Reshaping a nanobody against an Fe2OG dioxygenase domain

The surface covered by this nanobody spanned a helix near the target's N terminus and a neighboring patch of strands and loops. The target was an Fe2OG dioxygenase domain-containing protein from Flavobacteriaceae. All structures and binding effects here were model predictions, and experiments might show otherwise.

Target sequence: MEKVFQDITDFERKKQDFKKIGYIKFTSFFMKETFSSLLKESNTLLESHAKRKDFQMEETNNSPRKISTVSGHVIQEESKFITELYNNESLIEFLEELSGVKLYITPDISDRHAIHKLHKKNDVHGGHIDTYPFVLITCLEAPTEDGGGELEFVPYSTNLDDLGTKKSIIDAIKTGDSYFMHAGMSVHRVLPLRENTNRTVLVFTYADEISKDIKLSYSTDQLYN

Starting nanobody: QVQLQESGGGLVQTGGSLRLSCKASGRTDGIDVMAWSRQAPGKQREFVASILLNMDITYYSGSVKGRFTVSRDNAKETVYLQMNDLKPEDSAVYYCAAVKDVYALRDIDEYDYWGRGTQVTVSS

Structure prediction before any mutation:
Amino acid sequence: MEKVFQDITDFERKKQDFKKIGYIKFTSFFMKETFSSLLKESNTLLESHAKRKDFQMEETNNSPRKISTVSGHVIQEESKFITELYNNESLIEFLEELSGVKLYITPDISDRHAIHKLHKKNDVHGGHIDTYPFVLITCLEAPTEDGGGELEFVPYSTNLDDLGTKKSIIDAIKTGDSYFMHAGMSVHRVLPLRENTNRTVLVFTYADEISKDIKLSYSTDQLYN
Amino acid sequence: QVQLQESGGGLVQTGGSLRLSCKASGRTDGIDVMAWSRQAPGKQREFVASILLNMDITYYSGSVKGRFTVSRDNAKETVYLQMNDLKPEDSAVYYCAAVKDVYALRDIDEYDYWGRGTQVTVSS
């Protein structure tokens, strides 16, 4: 794979911003050809392998999940392109420089690279923190402007009760954008869809030195199996 | 420390538009959020809109959502309030505010620095 993501201007400021907030968004992050292939591969995977998950996650105070997923295990078996992108050295080095942290692929294959889709009114990914600390999320299809599905997060708070308060930040992403987040230290959720519309994301998850030996994310059985 | 200077106020007819500017100067390093508030005669100051400068993430009061847009320049020294479809109840002194706190985007009571204000008058 040649060059896969855009040159990032003003990188030192963006690095400082990420350190301060634990979140940064990049407009049209992947090169056009890379994004087109991601979209094509992901749509095929969703059509053939998506699983619908409606449950409450006990580990996150019974916050709801109404979501469709394609597990990382399926992606590793069925998409060489996505698997190679997840392991791309230039991408990982960029994320390491941005975060200031050495990154590792996750031992939990199901959580490495997953596709998440919301498509019905009230579909939701309820409040949580991740097992592994860092996530790069790429928006493959954004909902309609008033359709819900925004990211809500609280920078560097692990308290679920901070969601829905004045401390939280709500951000919508657009098709083609990516965000990088310290999701292991910042409570977050995807707000419910307010109408029937699609929110589809590709989720790349990375471990750090402390988490590189964690074999299984707490969410894997219920989200992906 | 931080000086905030509003401009762009004036008289406009109902349904019209205005664009306010707020320039921050002085020790502006580390400002995370800039915001607009307004105060009509005899009323308490009320929140209008805010922006998390480094991420361009915005928040609006319900009374202005869909009509007003907050934005900033590339140098992050000036914040704008584009006010469309103005109504007589939008008449007020508009204040620019700022704070060095990433949690303040939606916490309107936490602003540390305030401008002197600019008058907006919307005629019937």

Residues are numbered sequentially along each chain, without an antibody numbering scheme. Each design was made from the incumbent, the best design so far, and compared with it.

With L52→M + L105→F introduced, predicted affinity fell. In CDR2, L52 had rested on target I21, whereas methionine lay against target I169. In CDR3, phenylalanine also packed against I169, which L105 had only grazed. Two larger side chains may have crowded one spot.

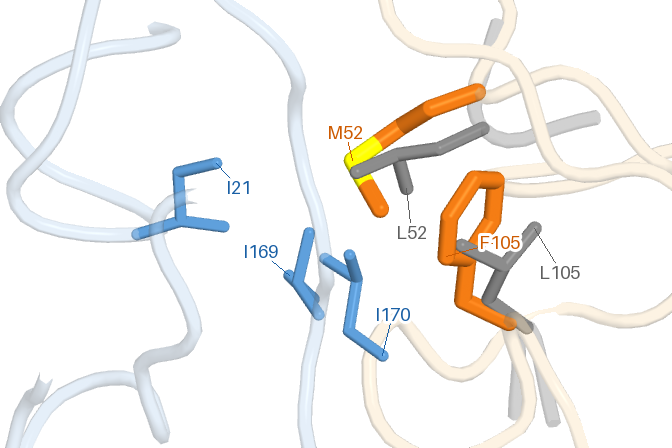
L52→M + L105→F near target I21, I169 and I170, with old side chains gray, new ones orange and target residues blue. Here and below, any dashes link polar atoms that lie close in one sampled model; the text follows the consensus of the predictions, so the two can differ.

N54→H + Y103→E was predicted to weaken binding. In CDR2, N54 had hydrogen-bonded to target D17, which histidine scarcely reached. In CDR3, Y103 had packed against target P155 and bonded to its backbone. Glutamate lost both contacts and only brushed target K166 and K167, despite their opposite charge.

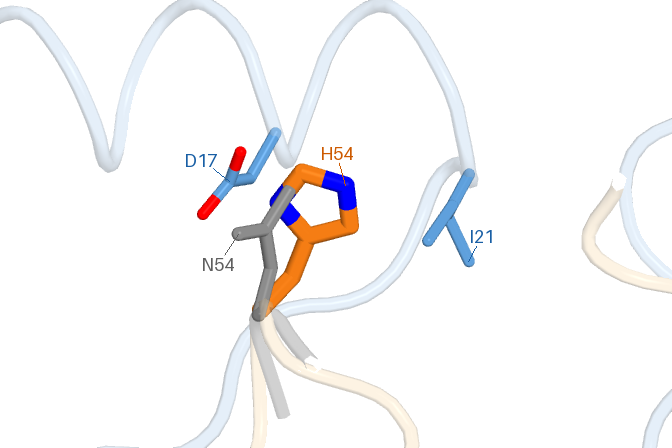
N54→H beside target D17 and I21.

V102→L + R106→Y likely made a far poorer binder. In CDR3, V102 had sat against target K20 and I21, while R106 had hydrogen-bonded to target S168 and the T165 backbone. The variant could not be placed reliably, leaving each mutation's role unclear.

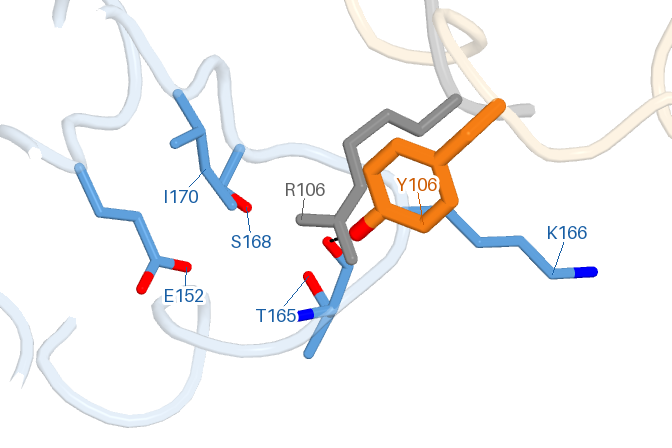
R106→Y among target E152, T165, K166, S168 and I170.

Y103→W lowered the computed affinity. Tryptophan still covered target P155 but lost the backbone hydrogen bond, and binder V102 left target K20. Tyrosine's hydroxyl probably offered something that a larger ring could not replace.

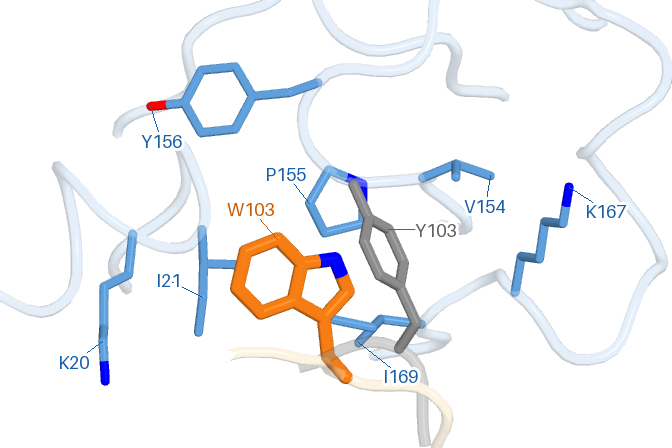
Y103→W near target V154, P155, Y156 and K167.

The modelled effect of Y103→L + L105→I was unfavorable. Leucine likewise kept the packing against target P155 without the hydrogen bond, while isoleucine only skimmed target S168 and I169. Binder Y59 gained contacts with target I170, apparently too little to compensate.

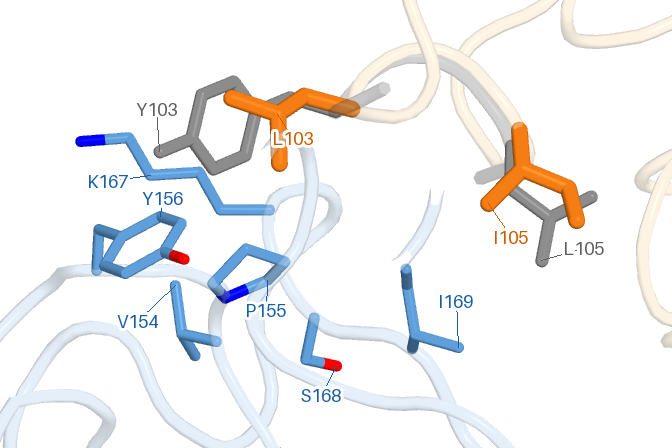
Y103→L + L105→I near target P155, K167, S168 and I169.

With N54→H + D107→E, predicted affinity rose. This time histidine kept the hydrogen bond to target D17 and also leaned on K20 and I21. Binder L52 and M55 gained packing against target I169, and M55 reached F153. In CDR3, glutamate gave up D107's salt bridge to target K166. Broader CDR2 packing may have outweighed that loss, and the pair became the incumbent.

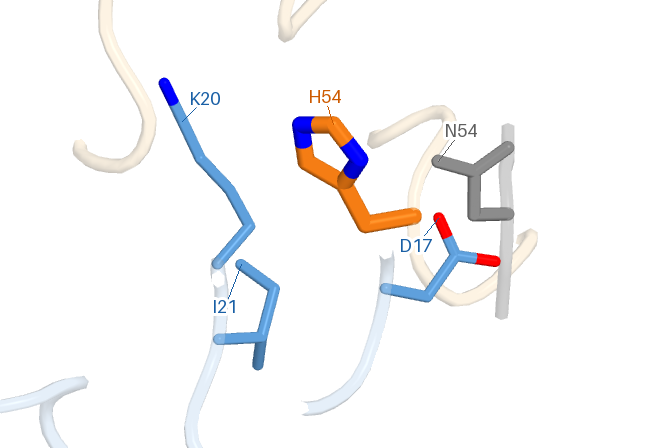
N54→H against target D17, K20 and I21.

D32→E + M55→L was expected to make binding weaker. In CDR1, glutamate preserved D32's salt bridge to target K20. In CDR2, branched leucine kept methionine's contacts with target I21 and Y23 and added I24, but lost F153, I169 and D171. The binder shifted, and the reduced reach at position 55 may have mattered.

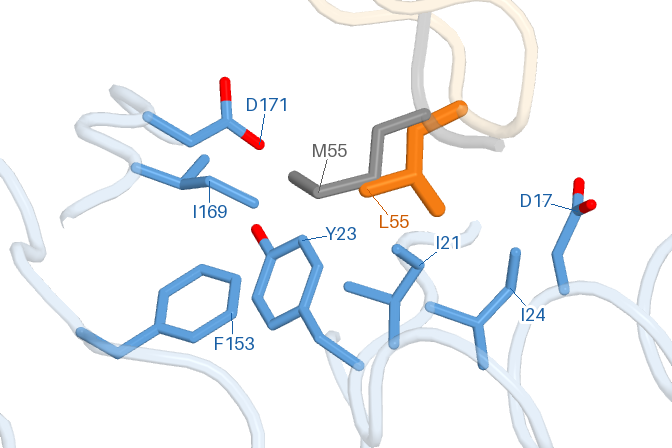
M55→L among target I21, Y23, I24, F153, I169 and D171.

H54→L likely gave a poorer binder than the incumbent. Leucine touched target D17 but could not hydrogen-bond to it, and lost K20 and I21. Binder L52 and M55 also let go of target I169. A purely hydrophobic side chain seemed ill suited to this charged helix face.

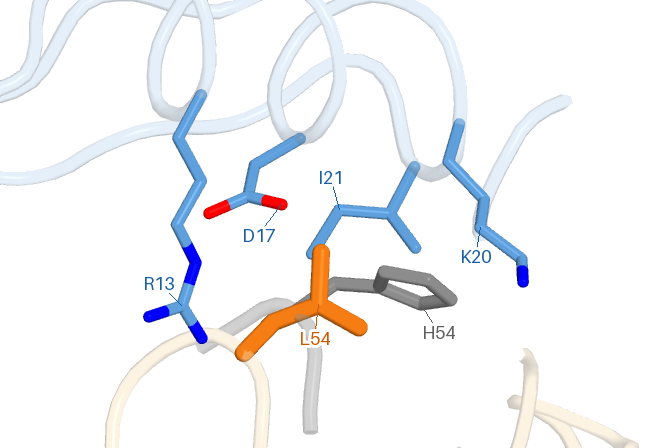
H54→L beside target R13, D17, K20 and I21.

D56→E + Y103→D sharply worsened predicted affinity. Neither acid at CDR2 position 56 made a lasting contact. Aspartate at 103 forfeited tyrosine's hydrogen bond and its packing against target V154, P155 and K167, and the binder moved. As with glutamate, a nearby lysine did not appear enough to make an acid useful here.

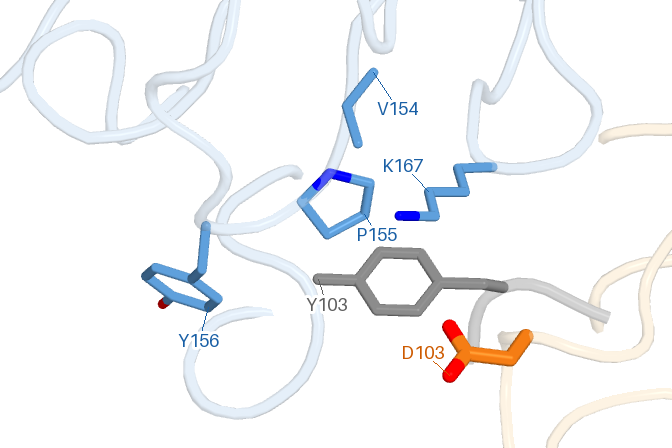
Y103→D near target V154, P155, Y156 and K167.

The computed effect of M55→Y + E107→D was favorable. The binder settled differently, with Y55 packing against target D17 and I21 and hydrogen-bonding to the D17 backbone, in place of methionine's wider contacts. Restoring D107 recovered the salt bridge to target K166. Either could have helped, and both were carried forward.

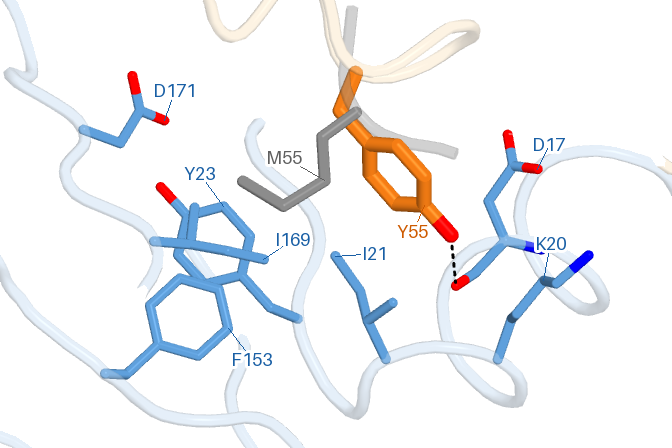
M55→Y among target D17, K20, I21, Y23 and I169.

With Y55→K introduced, predicted affinity dropped steeply, and no dependable binding position emerged. Lysine removed the ring that had lain against target D17 and I21. It also brought positive charge near target K20, which may have added to the cost.

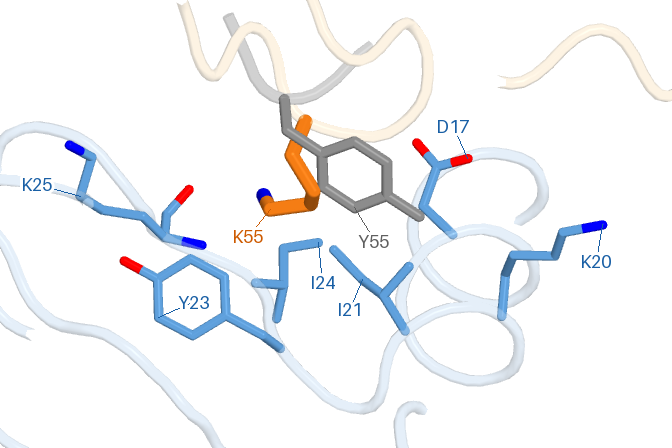
Y55→K near target D17, K20, I21 and K25.

D32→Q + Y55→F was predicted to weaken binding greatly. Glutamine lacked the charge that had paired with target K20, and phenylalanine lacked the hydroxyl available for bonding to the target's D17 backbone. With the variant's placement uncertain, neither loss could be singled out.

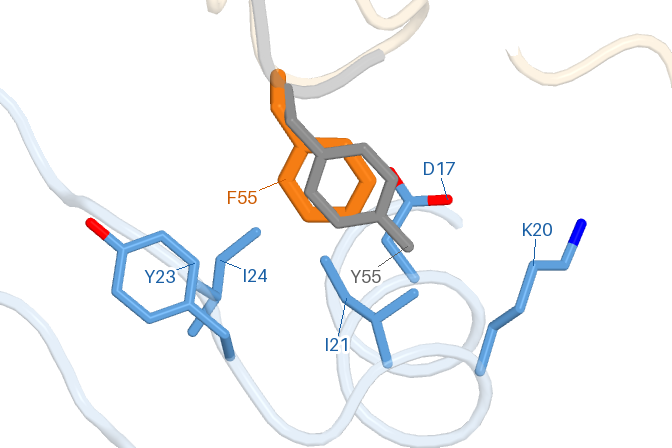
Y55→F near target D17, K20, I21 and Y23.

H54→K + V102→L likely produced a much poorer binder, also without a trustworthy placement. In the incumbent, H54 now rested on target R13, which could repel lysine. Leucine might have been too bulky for V102's place against target K20 and I21, but it was never tested alone.

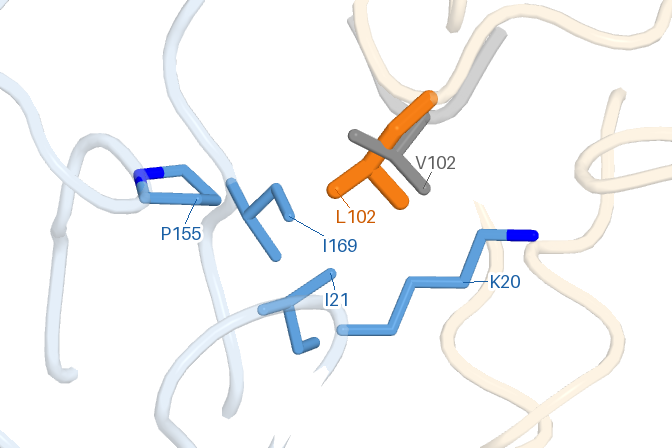
V102→L laid onto the incumbent's pose, near target K20, I21, P155 and I169.

Y59→K reduced the computed affinity by a large margin. Neither the tyrosine nor the lysine at this CDR2 position held a consistent contact with the target, so the contacts did not explain the result.

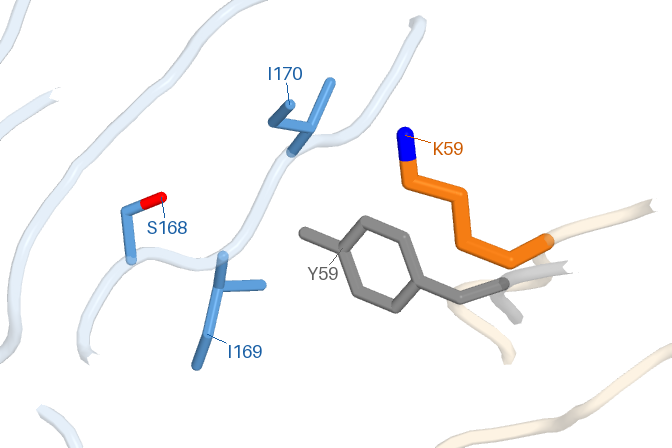
Y59→K near target S168, I169 and I170.

The modelled effect of L105→Q was strongly favorable. Where leucine had only grazed target I169, glutamine packed against I169 and I170 and hydrogen-bonded to the I170 backbone. Binder L52 regained target I169, R106 gained a bond to the target's S168 backbone, and framework K65 formed a salt bridge with target E150. An amide could satisfy the strand's exposed backbone as leucine, isoleucine and phenylalanine could not, which probably explained the gain. The mutation was kept.

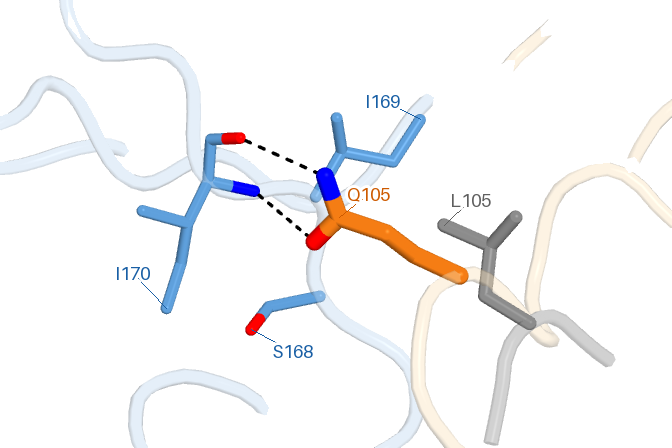
L105→Q beside target S168, I169 and I170.

The best design overall carried N54→H + M55→Y + L105→Q and was predicted to bind far better than the starting nanobody, with a confidently modelled interface.

Final nanobody: QVQLQESGGGLVQTGGSLRLSCKASGRTDGIDVMAWSRQAPGKQREFVASILLHYDITYYSGSVKGRFTVSRDNAKETVYLQMNDLKPEDSAVYYCAAVKDVYAQRDIDEYDYWGRGTQVTVSS

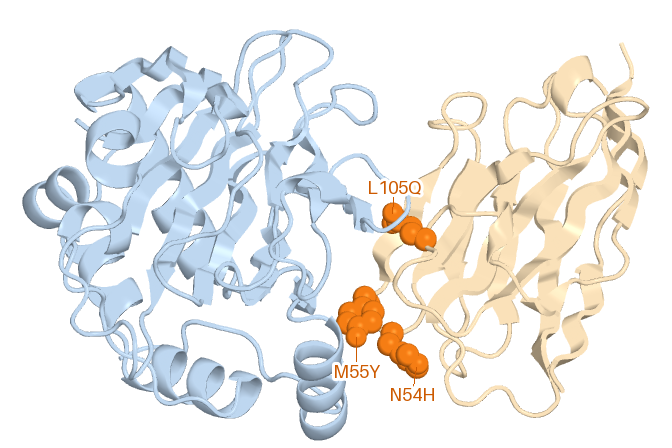
The whole final complex, with the target pale blue, the binder pale orange and side chains that differ from the start as orange spheres.

For this target, the predictions favored side chains that combined packing with a hydrogen bond to the target's backbone: tyrosine at 55 for D17, tyrosine at 103 for P155, glutamine at 105 for I170, and arginine at 106 for T165 and S168. Histidine suited position 54, finally bonding to target R13. Around these, binder L52, I57, Y59 and V102 covered the target's I21, Y23, I169 and I170. Binder D32 and K65 paired with target K20 and E150, while D107 lay against K166.

The predictions argued against lysine at 55 or 59, leucine at 54 and tryptophan at 103. More tentatively, because these mutations came in pairs, they also discouraged acids or leucine at 103, leucine at 102, and removing the charge at 32 or the hydroxyl at 55.